Biochemist: The target is a bleomycin resistance family protein from candidate-phylum bacteria, and the binder is a nanobody, with each chain numbered sequentially.

The target sequence is: MTKLTGITTELMVDDMEKSIDFYREVLGFKIILSEPKSDPFFVILQNGKVDLMLYQRKQFAEEIPSFKKIPVGGSIALYIGVENITSFFDDIKSKVKIIQPLHKTGYGSVEFSCEDYNGYLLMFHEGN

The starting design is: EVQLVESGGGLVQAGGSLRLSCVASGITISSNIMAWYRQPPGNERDWVATIYHGRPIYADSVKGRFTVSRDNAKNTLYLQMNSLEPEDTATYYCWDYDAEIWGQGTLVTVSS

A model of the two together, with the target as the first chain:
Amino acid sequence: MTKLTGITTELMVDDMEKSIDFYREVLGFKIILSEPKSDPFFVILQNGKVDLMLYQRKQFAEEIPSFKKIPVGGSIALYIGVENITSFFDDIKSKVKIIQPLHKTGYGSVEFSCEDYNGYLLMFHEGN
Amino acid sequence: EVQLVESGGGLVQAGGSLRLSCVASGITISSNIMAWYRQPPGNERDWVATIYHGRPIYADSVKGRFTVSRDNAKNTLYLQMNSLEPEDTATYYCWDYDAEIWGQGTLVTVSS
């Protein structure tokens, strides 16, 4: 019986520099890999236990040609656990496009959501 | 002692192939972010390829010609280099991002 062993998020981006700036400056991620060192097209970002790969459209489309014309952002949401969500929300709410403001769910969590620079939906939660 | 040891370098004609190995000891590399870099004579180290959770990423200059892979049973990272060009002449190093260590390097010389 086949057992899946993991998943790693890889997001296509059009503007690597601005995408990095958003995750670093607004969401507190660190660059753990950036290649090439100057003008990277591939970056791994980390905050706590959360890893994200960012991959520039040009190089990604060389691997998967259909990505050349597909818009960044899409019908996907990243559901991200966070500590101290109220303080986090207060720190970033004026710096991002809020989609759902901070609220309590019916199943015991507190959540809010925003878009990243590319329009990818980020849903933050604490308590579940 | 934690060590990375590269091997498989040598002299090869343009258009030829070589396979480099990087054997790790003192650490297990199966989940680590690993990379190949190269240092051409008189120049700085340049990135060649990275493998992250089995996902390989290549510098544009080697894409399509080089393949990075890992054999967990042998605790070894590989670089298969095909269609070699004189511009590929360099000392090749492996790097472990998690352990933050380099190997000692293996020299590849590609003659025209």

How does it sit?

Structural biologist: Every structure and binding effect discussed here is computed rather than measured. The nanobody lies mainly across the target's strands. In its CDR2, Tyr52 rests against target Thr8, Ile44 and Met53 and hydrogen-bonds to Asp51. Binder Arg55 forms salt bridges with target Glu10 and Glu63, while binder Ile57 meets the target's aromatic Phe41, Phe42 and Tyr55. Framework Tyr37 and CDR3 Tyr97 hydrogen-bond to target Glu35.

Biochemist: Call the best design so far the parent. How does I57L compare with it?

Structural biologist: It is predicted to be deleterious. Leucine keeps the hydrophobicity but moves the branch point, which may suit the target's aromatic patch less well. The candidate has no reliable placement, so its new contacts are unknown.

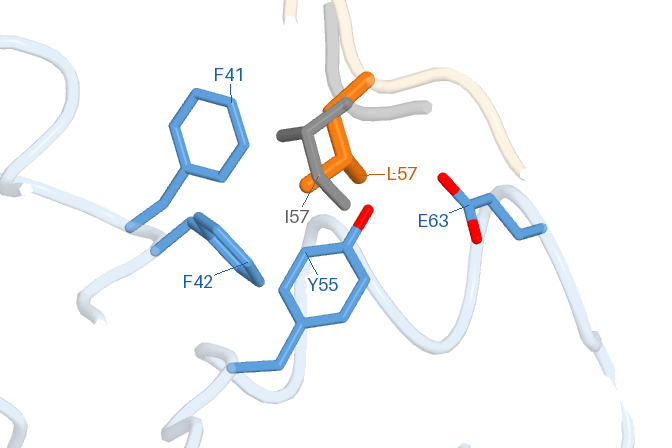
I57L near target Phe41, Phe42 and Tyr55, with the old side chain gray, the new one orange and target residues blue. Here and below, any dashes link polar atoms that lie close in one sampled model; a bond that most other predictions lack is treated as absent in the text.

Biochemist: What about Y52E+Y97N?

Structural biologist: The predicted effect is strongly negative. The rings that lay against target Ile44, Met53 and Leu33 are gone, and glutamate might be repelled by target Asp51. No dependable arrangement emerges, and neither change can be blamed alone.

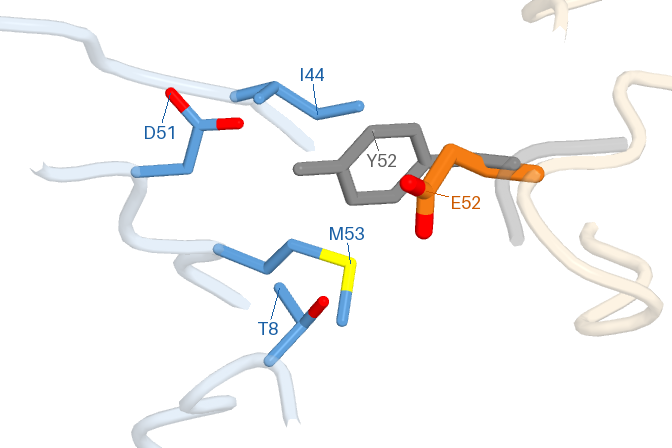
Y52E with target Thr8, Ile44, Asp51 and Met53.

Biochemist: And Y52M+H53S+Y58F, all in CDR2?

Structural biologist: That is expected to be a much weaker binder, of uncertain orientation. Methionine cannot reproduce tyrosine's hydroxyl bond to target Asp51, and serine is shorter than the histidine that leaned on target Thr8. Binder Tyr58 only grazes target Phe41 in the parent.

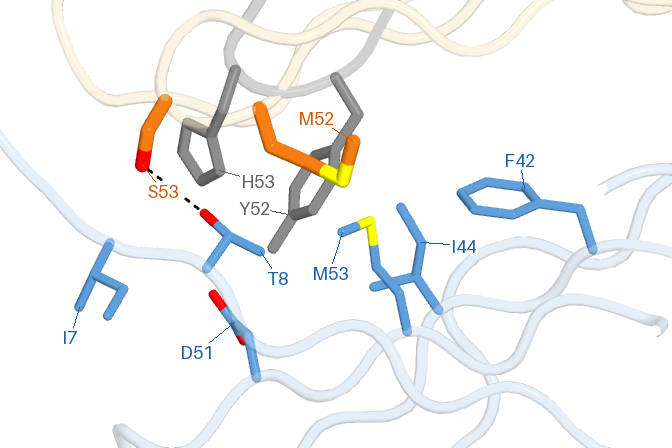
Y52M+H53S with target Thr8, Ile44, Asp51 and Met53.

Biochemist: How does I33V+Y52L+I57V fare?

Structural biologist: It is heavily disfavored by the calculation, which settles on no clear complex. Binder Ile33, in CDR1, only brushes the target beforehand, whereas Tyr52 and Ile57 are well engaged. Every replacement is smaller, so I suspect the target's hydrophobic surface is poorly covered.

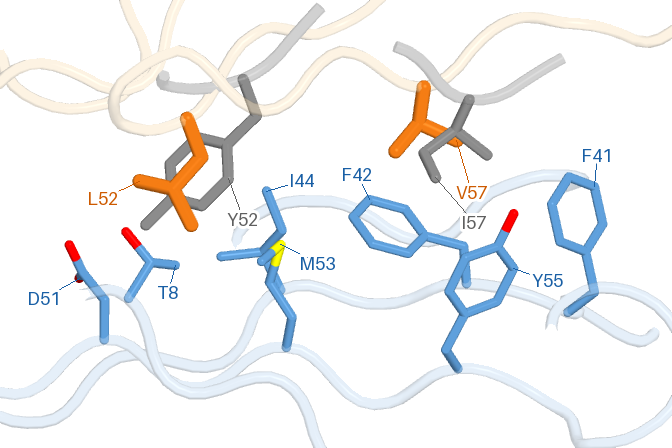
Y52L+I57V with target Phe41, Phe42, Ile44 and Met53.

Biochemist: What happens with Y52N+I57L+Y58F?

Structural biologist: It is predicted to be very damaging. A small polar amide replaces the ring against target Ile44 and Met53, alongside a leucine already disfavored alone. Lost packing is plausible, though the modelled position is too uncertain to show it.

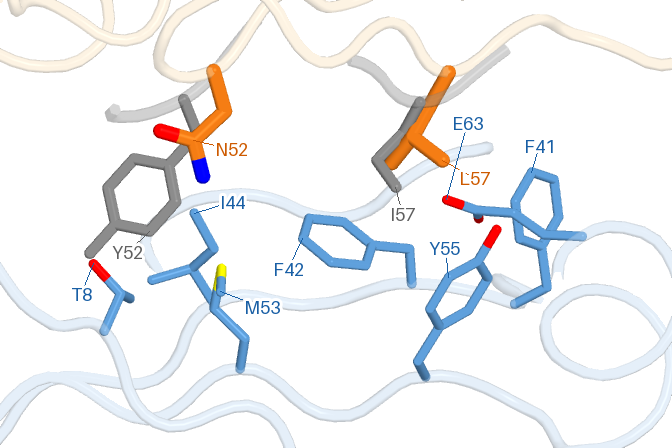
Y52N+I57L with target Phe42, Ile44, Met53 and Tyr55.

Biochemist: And Y58T+Y97K?

Structural biologist: This is predicted to be beneficial and becomes the parent. Binder Lys97 lies against target Ile32, giving up tyrosine's contact with Leu33 and its bond to Glu35. Binder Thr58 still just skims target Phe41. Elsewhere, binder Ile33, Tyr37 and Trp47 gain packing against target Ile44, Glu35 and Phe42, respectively. Positive charge may suit this acidic surface, but the two changes are not separated.

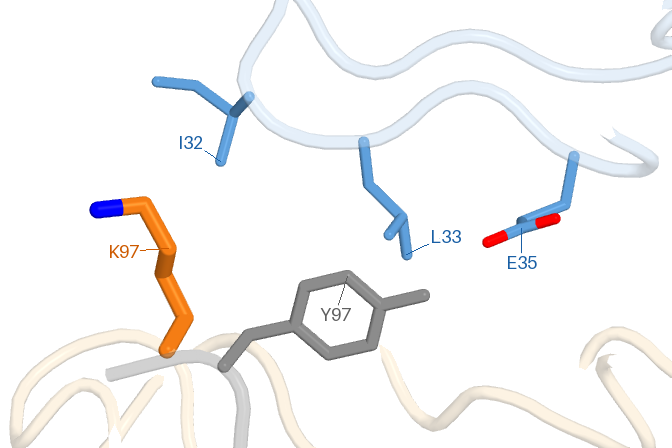
Y97K with target Ile32, Leu33 and Glu35.

Biochemist: On that parent, what does I57T do?

Structural biologist: Its predicted effect is negative. Threonine keeps target Phe41 and Phe42 but loses Met53, which isoleucine reaches in this parent. Binder Tyr52 also loses packing on target Asp51 and a bond to the backbone of target Leu52. A smaller, more polar side chain probably fills this patch less well.

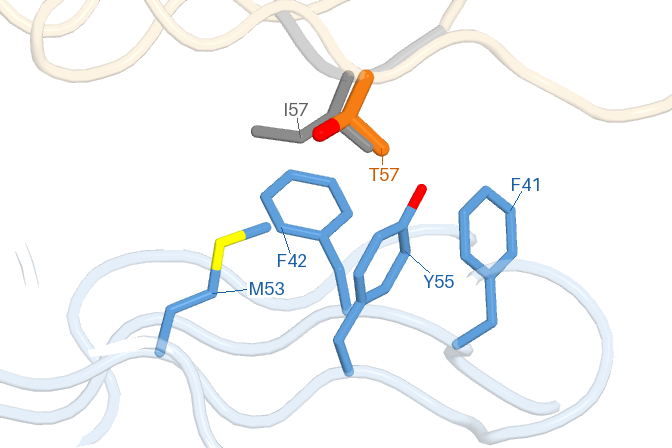
I57T with target Phe41, Phe42, Met53 and Tyr55.

Biochemist: What about T50S+R55K in CDR2?

Structural biologist: The calculation strongly disfavors it and gives no trustworthy placement. In the parent, Thr50 touches target Leu33 and Phe42, and Arg55 bridges target Glu10 and Glu63. Serine lacks a methyl group and lysine lacks arginine's broad charged head; either loss could matter.

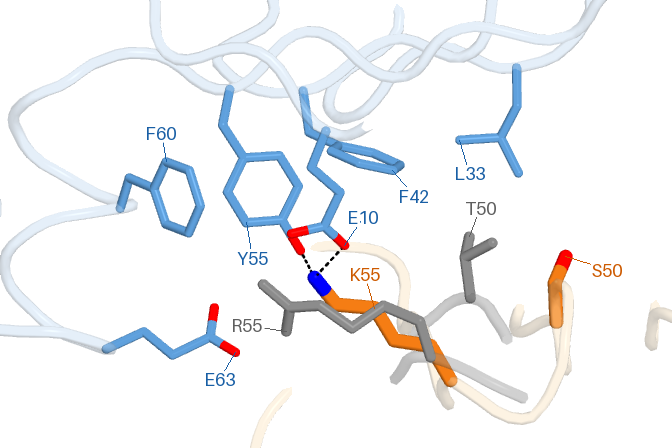
T50S+R55K with target Glu10, Leu33, Phe42 and Glu63.

Biochemist: How does N32D+H53K+T58Y fare?

Structural biologist: It is expected to be a stronger binder, and all three changes carry forward. His53 touched target Thr8 and hydrogen-bonded to Asp51; Lys53 instead forms a salt bridge with that aspartate, a plausible source of the gain. Binder Asp32 in CDR1 has no lasting contact, and the restored Tyr58 remains peripheral. Binder Thr50 gains a bond to target Glu35, while some packing on target Phe42 goes.

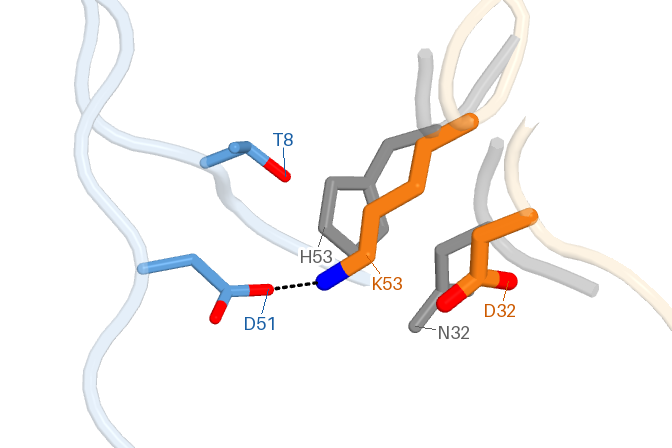
N32D+H53K with target Thr8 and Asp51.

Biochemist: What comes of K53N+R55K+I57T?

Structural biologist: The predicted effect is sharply negative. Binder Asn53 trades the bridge to target Asp51 for a hydrogen bond to Thr8, and Thr57 no longer reaches target Tyr55. Binder Lys55 retains the bridges to target Glu10 and Glu63, so this candidate does not establish that arginine is essential.

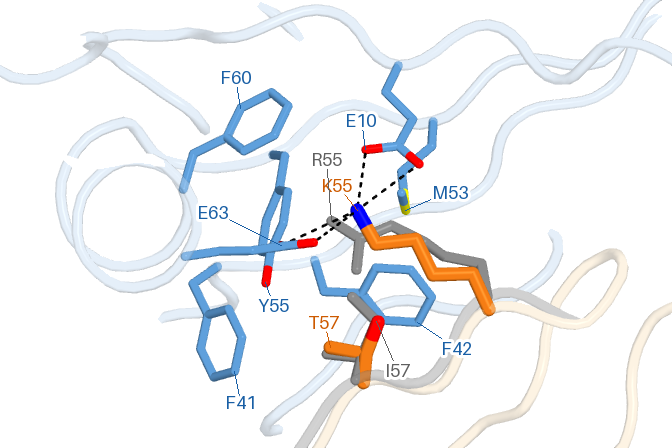
R55K+I57T with target Glu10, Phe41, Phe42, Tyr55 and Glu63.

Biochemist: And K53N alone?

Structural biologist: It is predicted to be deleterious. The neutral asparagine loses the salt bridge to target Asp51 and scarcely reaches Thr8, while binder Thr50 loses its bond to target Glu35. This isolated change supports a role for lysine's charge and reach.

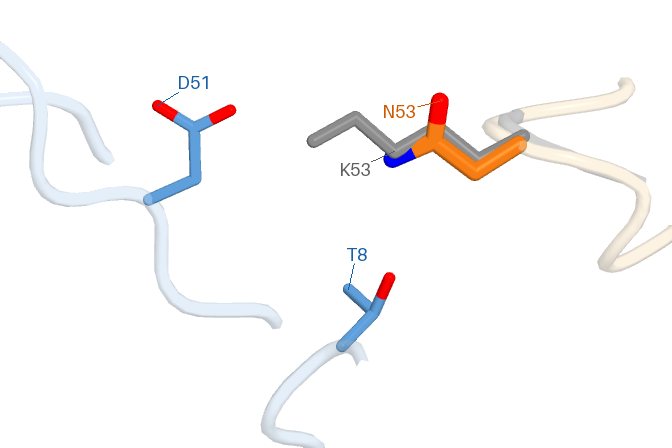
K53N with target Thr8 and Asp51.

Biochemist: What about D32N+K53N+K97Y?

Structural biologist: That candidate is expected to be a far weaker binder. Position 53 again exchanges target Asp51 for Thr8, and Tyr97 moves from target Ile32 to Leu33. Binder Ile33 and Trp95 lose their packing on that leucine. Binder position 32 still has no steady partner.

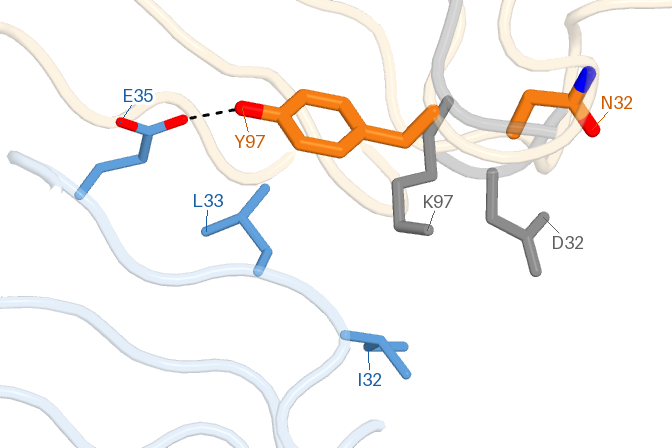
D32N+K97Y with target Ile32, Leu33 and Glu35.

Biochemist: And just D32N+K97Y?

Structural biologist: It is disfavored too, though less severely. Tyr97 leaves target Ile32 and recovers Leu33 and the Glu35 hydrogen bond, but binder Ile33 loses packing on target Leu33 and Ile44, and binder Thr50 loses its own bond to Glu35. A bond gained locally may not repay losses elsewhere, although D32N could also contribute.

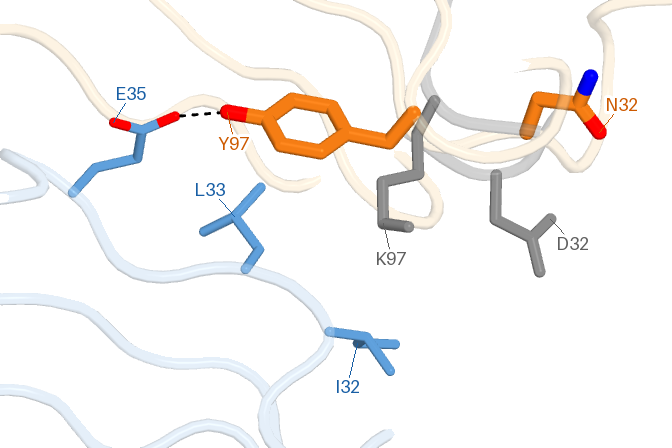
D32N+K97Y with target Ile32, Leu33 and Glu35.

Biochemist: What does I57L do on this parent?

Structural biologist: It is again predicted to be damaging. Leucine keeps target Phe42 and Tyr55 but swaps Phe41 for Met53, and binder Thr50's bond to target Glu35 disappears. Together with the threonine result, this suggests that isoleucine's shape matters as well as its hydrophobicity.

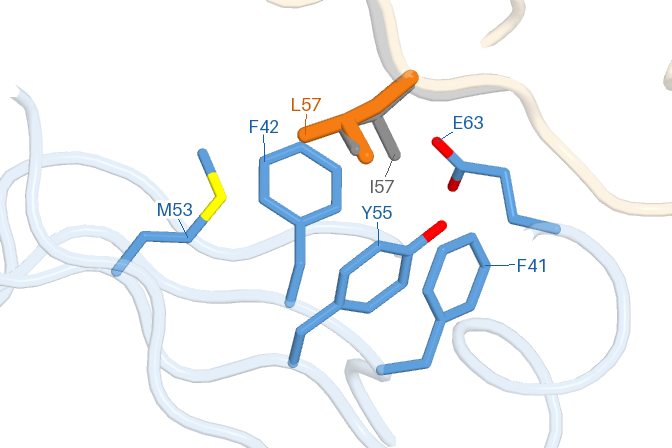
I57L with target Phe41, Phe42, Met53 and Tyr55.

Biochemist: How about K97E?

Structural biologist: The predicted effect is negative. Glutamate hardly reaches target Ile32, where lysine packed. Binder Tyr37 loses its bond to target Glu35, and binder Trp95 its packing on target Leu33. Repulsion from the acidic surface is a reasonable inference.

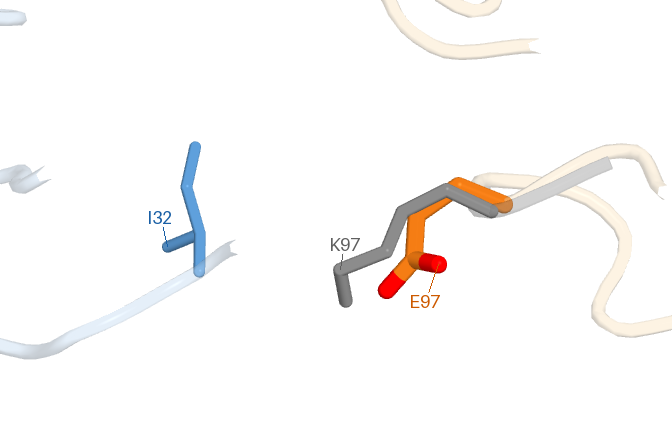
K97E with target Ile32.

Biochemist: And Y52N+K53R+Y58W?

Structural biologist: It is predicted to be highly deleterious. Asn52 hydrogen-bonds to target Thr8 and Glu10 but gives up Ile44 and Asp51. Arg53 bonds to target Thr8 instead of bridging to Asp51, so positive charge does not guarantee that pairing. Trp58, despite its bulk, only brushes target Phe41. Their separate effects are unresolved.

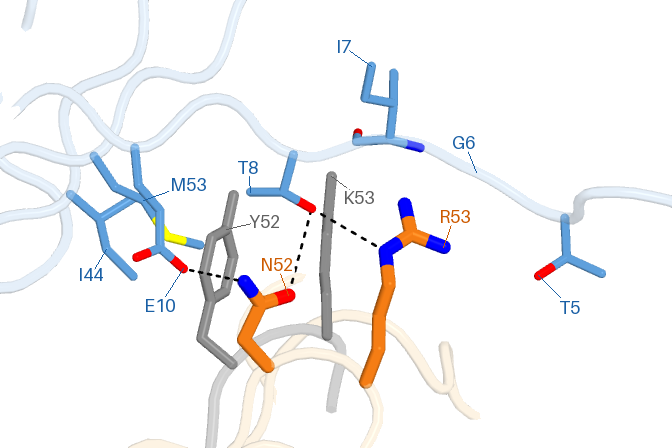
Y52N+K53R with target Thr8, Glu10, Ile44 and Met53.

Biochemist: What happens with I33V+Y52R+I57L?

Structural biologist: It is expected to be a much weaker binder, with no convincing position on the target. Valine shortens a side chain that met target Ile32, Leu33 and Ile44, and arginine brings charge where tyrosine covered Ile44 and Met53. Both may add to the cost of I57L.

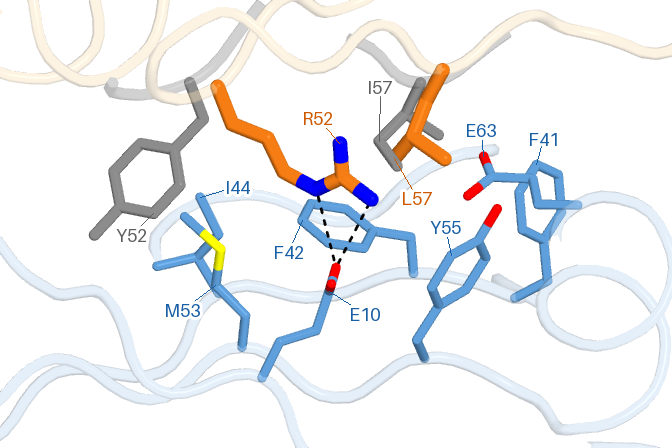
Y52R+I57L with target Phe42, Ile44, Met53 and Tyr55.

Biochemist: What about Y52W+Y58N?

Structural biologist: The calculation disfavors it. Tryptophan preserves packing against target Thr8, Ile44 and Met53 and touches Asp51, but lacks tyrosine's hydrogen bond there. Asn58 stays marginal. The setback is smaller than in other candidates replacing Tyr52, hinting that an aromatic ring does part of the job, though the accompanying changes differ.

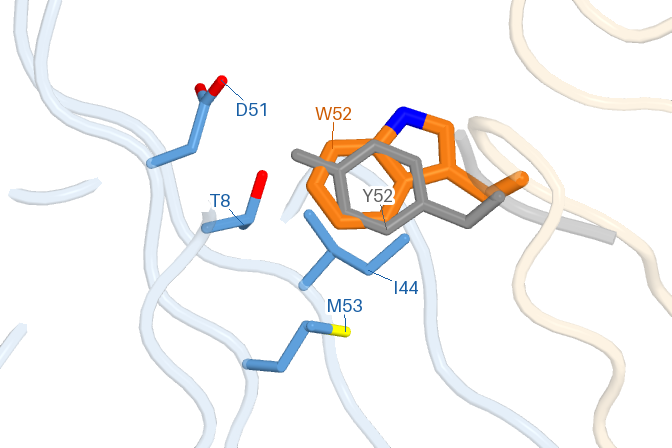
Y52W with target Thr8, Ile44, Asp51 and Met53.

Biochemist: How does I33L fare?

Structural biologist: It is predicted to be advantageous and is kept. The binder's new leucine retains target Leu33 and Ile44 while releasing Ile32. Binder Tyr37 gains packing on target Glu35, and binder Asp60 bonds to target Gln59. However, binder Thr50, Tyr52 and Ile57 lose contacts with target Glu35, Thr8 and Phe41, respectively. These exchanges do not clearly explain the gain.

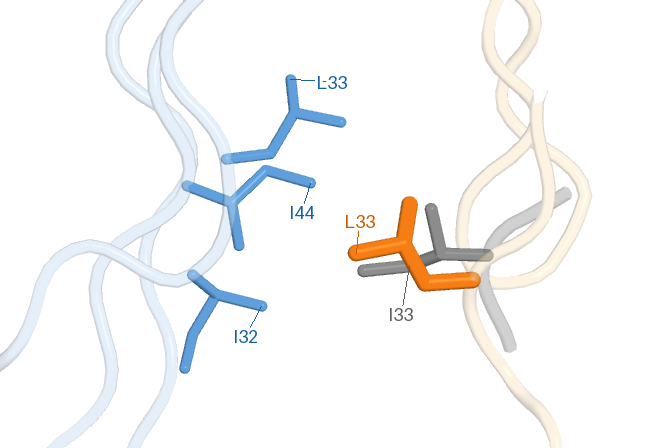
I33L with target Ile32, Leu33 and Ile44.

Biochemist: Which design comes out best overall?

Structural biologist: The one carrying N32D+I33L+H53K+Y97K. It is expected to be a much stronger binder than the start, and its interface is confidently predicted.

Its sequence is: EVQLVESGGGLVQAGGSLRLSCVASGITISSDLMAWYRQPPGNERDWVATIYKGRPIYADSVKGRFTVSRDNAKNTLYLQMNSLEPEDTATYYCWDKDAEIWGQGTLVTVSS

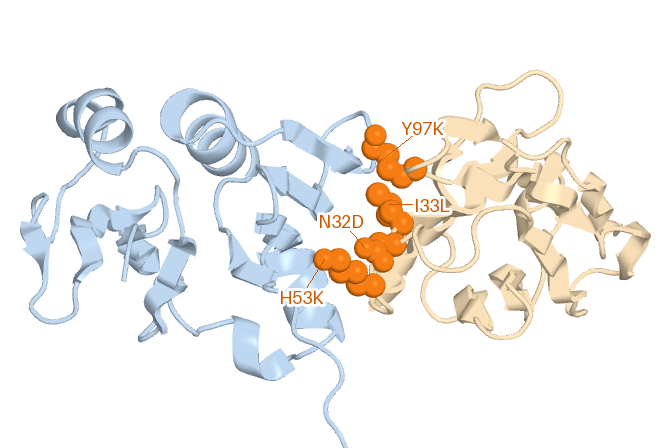
The whole final complex, with the target pale blue, the binder pale orange and side chains that differ from the start as orange spheres.

Biochemist: So what does this target want from a binder?

Structural biologist: The predictions favor well-fitted hydrophobic side chains on its strands, with positive charges meeting its acidic residues. CDR2 supplies much of that. Binder Tyr52 offers a ring for target Ile44 and Met53 and a hydroxyl for Asp51, while binder Ile57 fits against target Phe42 and Tyr55. Binder Lys53 pairs with target Asp51, and binder Arg55 with target Glu10 and Glu63.

Outside that loop, leucine is favored over isoleucine at binder position 33, and lysine over glutamate at 97. The framework takes part too, with Tyr37 and Trp47 at target Glu35 and Lys63 at target Glu62, though none of these is varied. Binder positions 32 and 58 make little direct contact.

The predictions argue against leucine or threonine at binder position 57, asparagine at 53 and glutamate at 97. They also disfavor every candidate replacing Tyr52 or Arg55, although those replacements always come with other changes, so the evidence for each residue is less direct.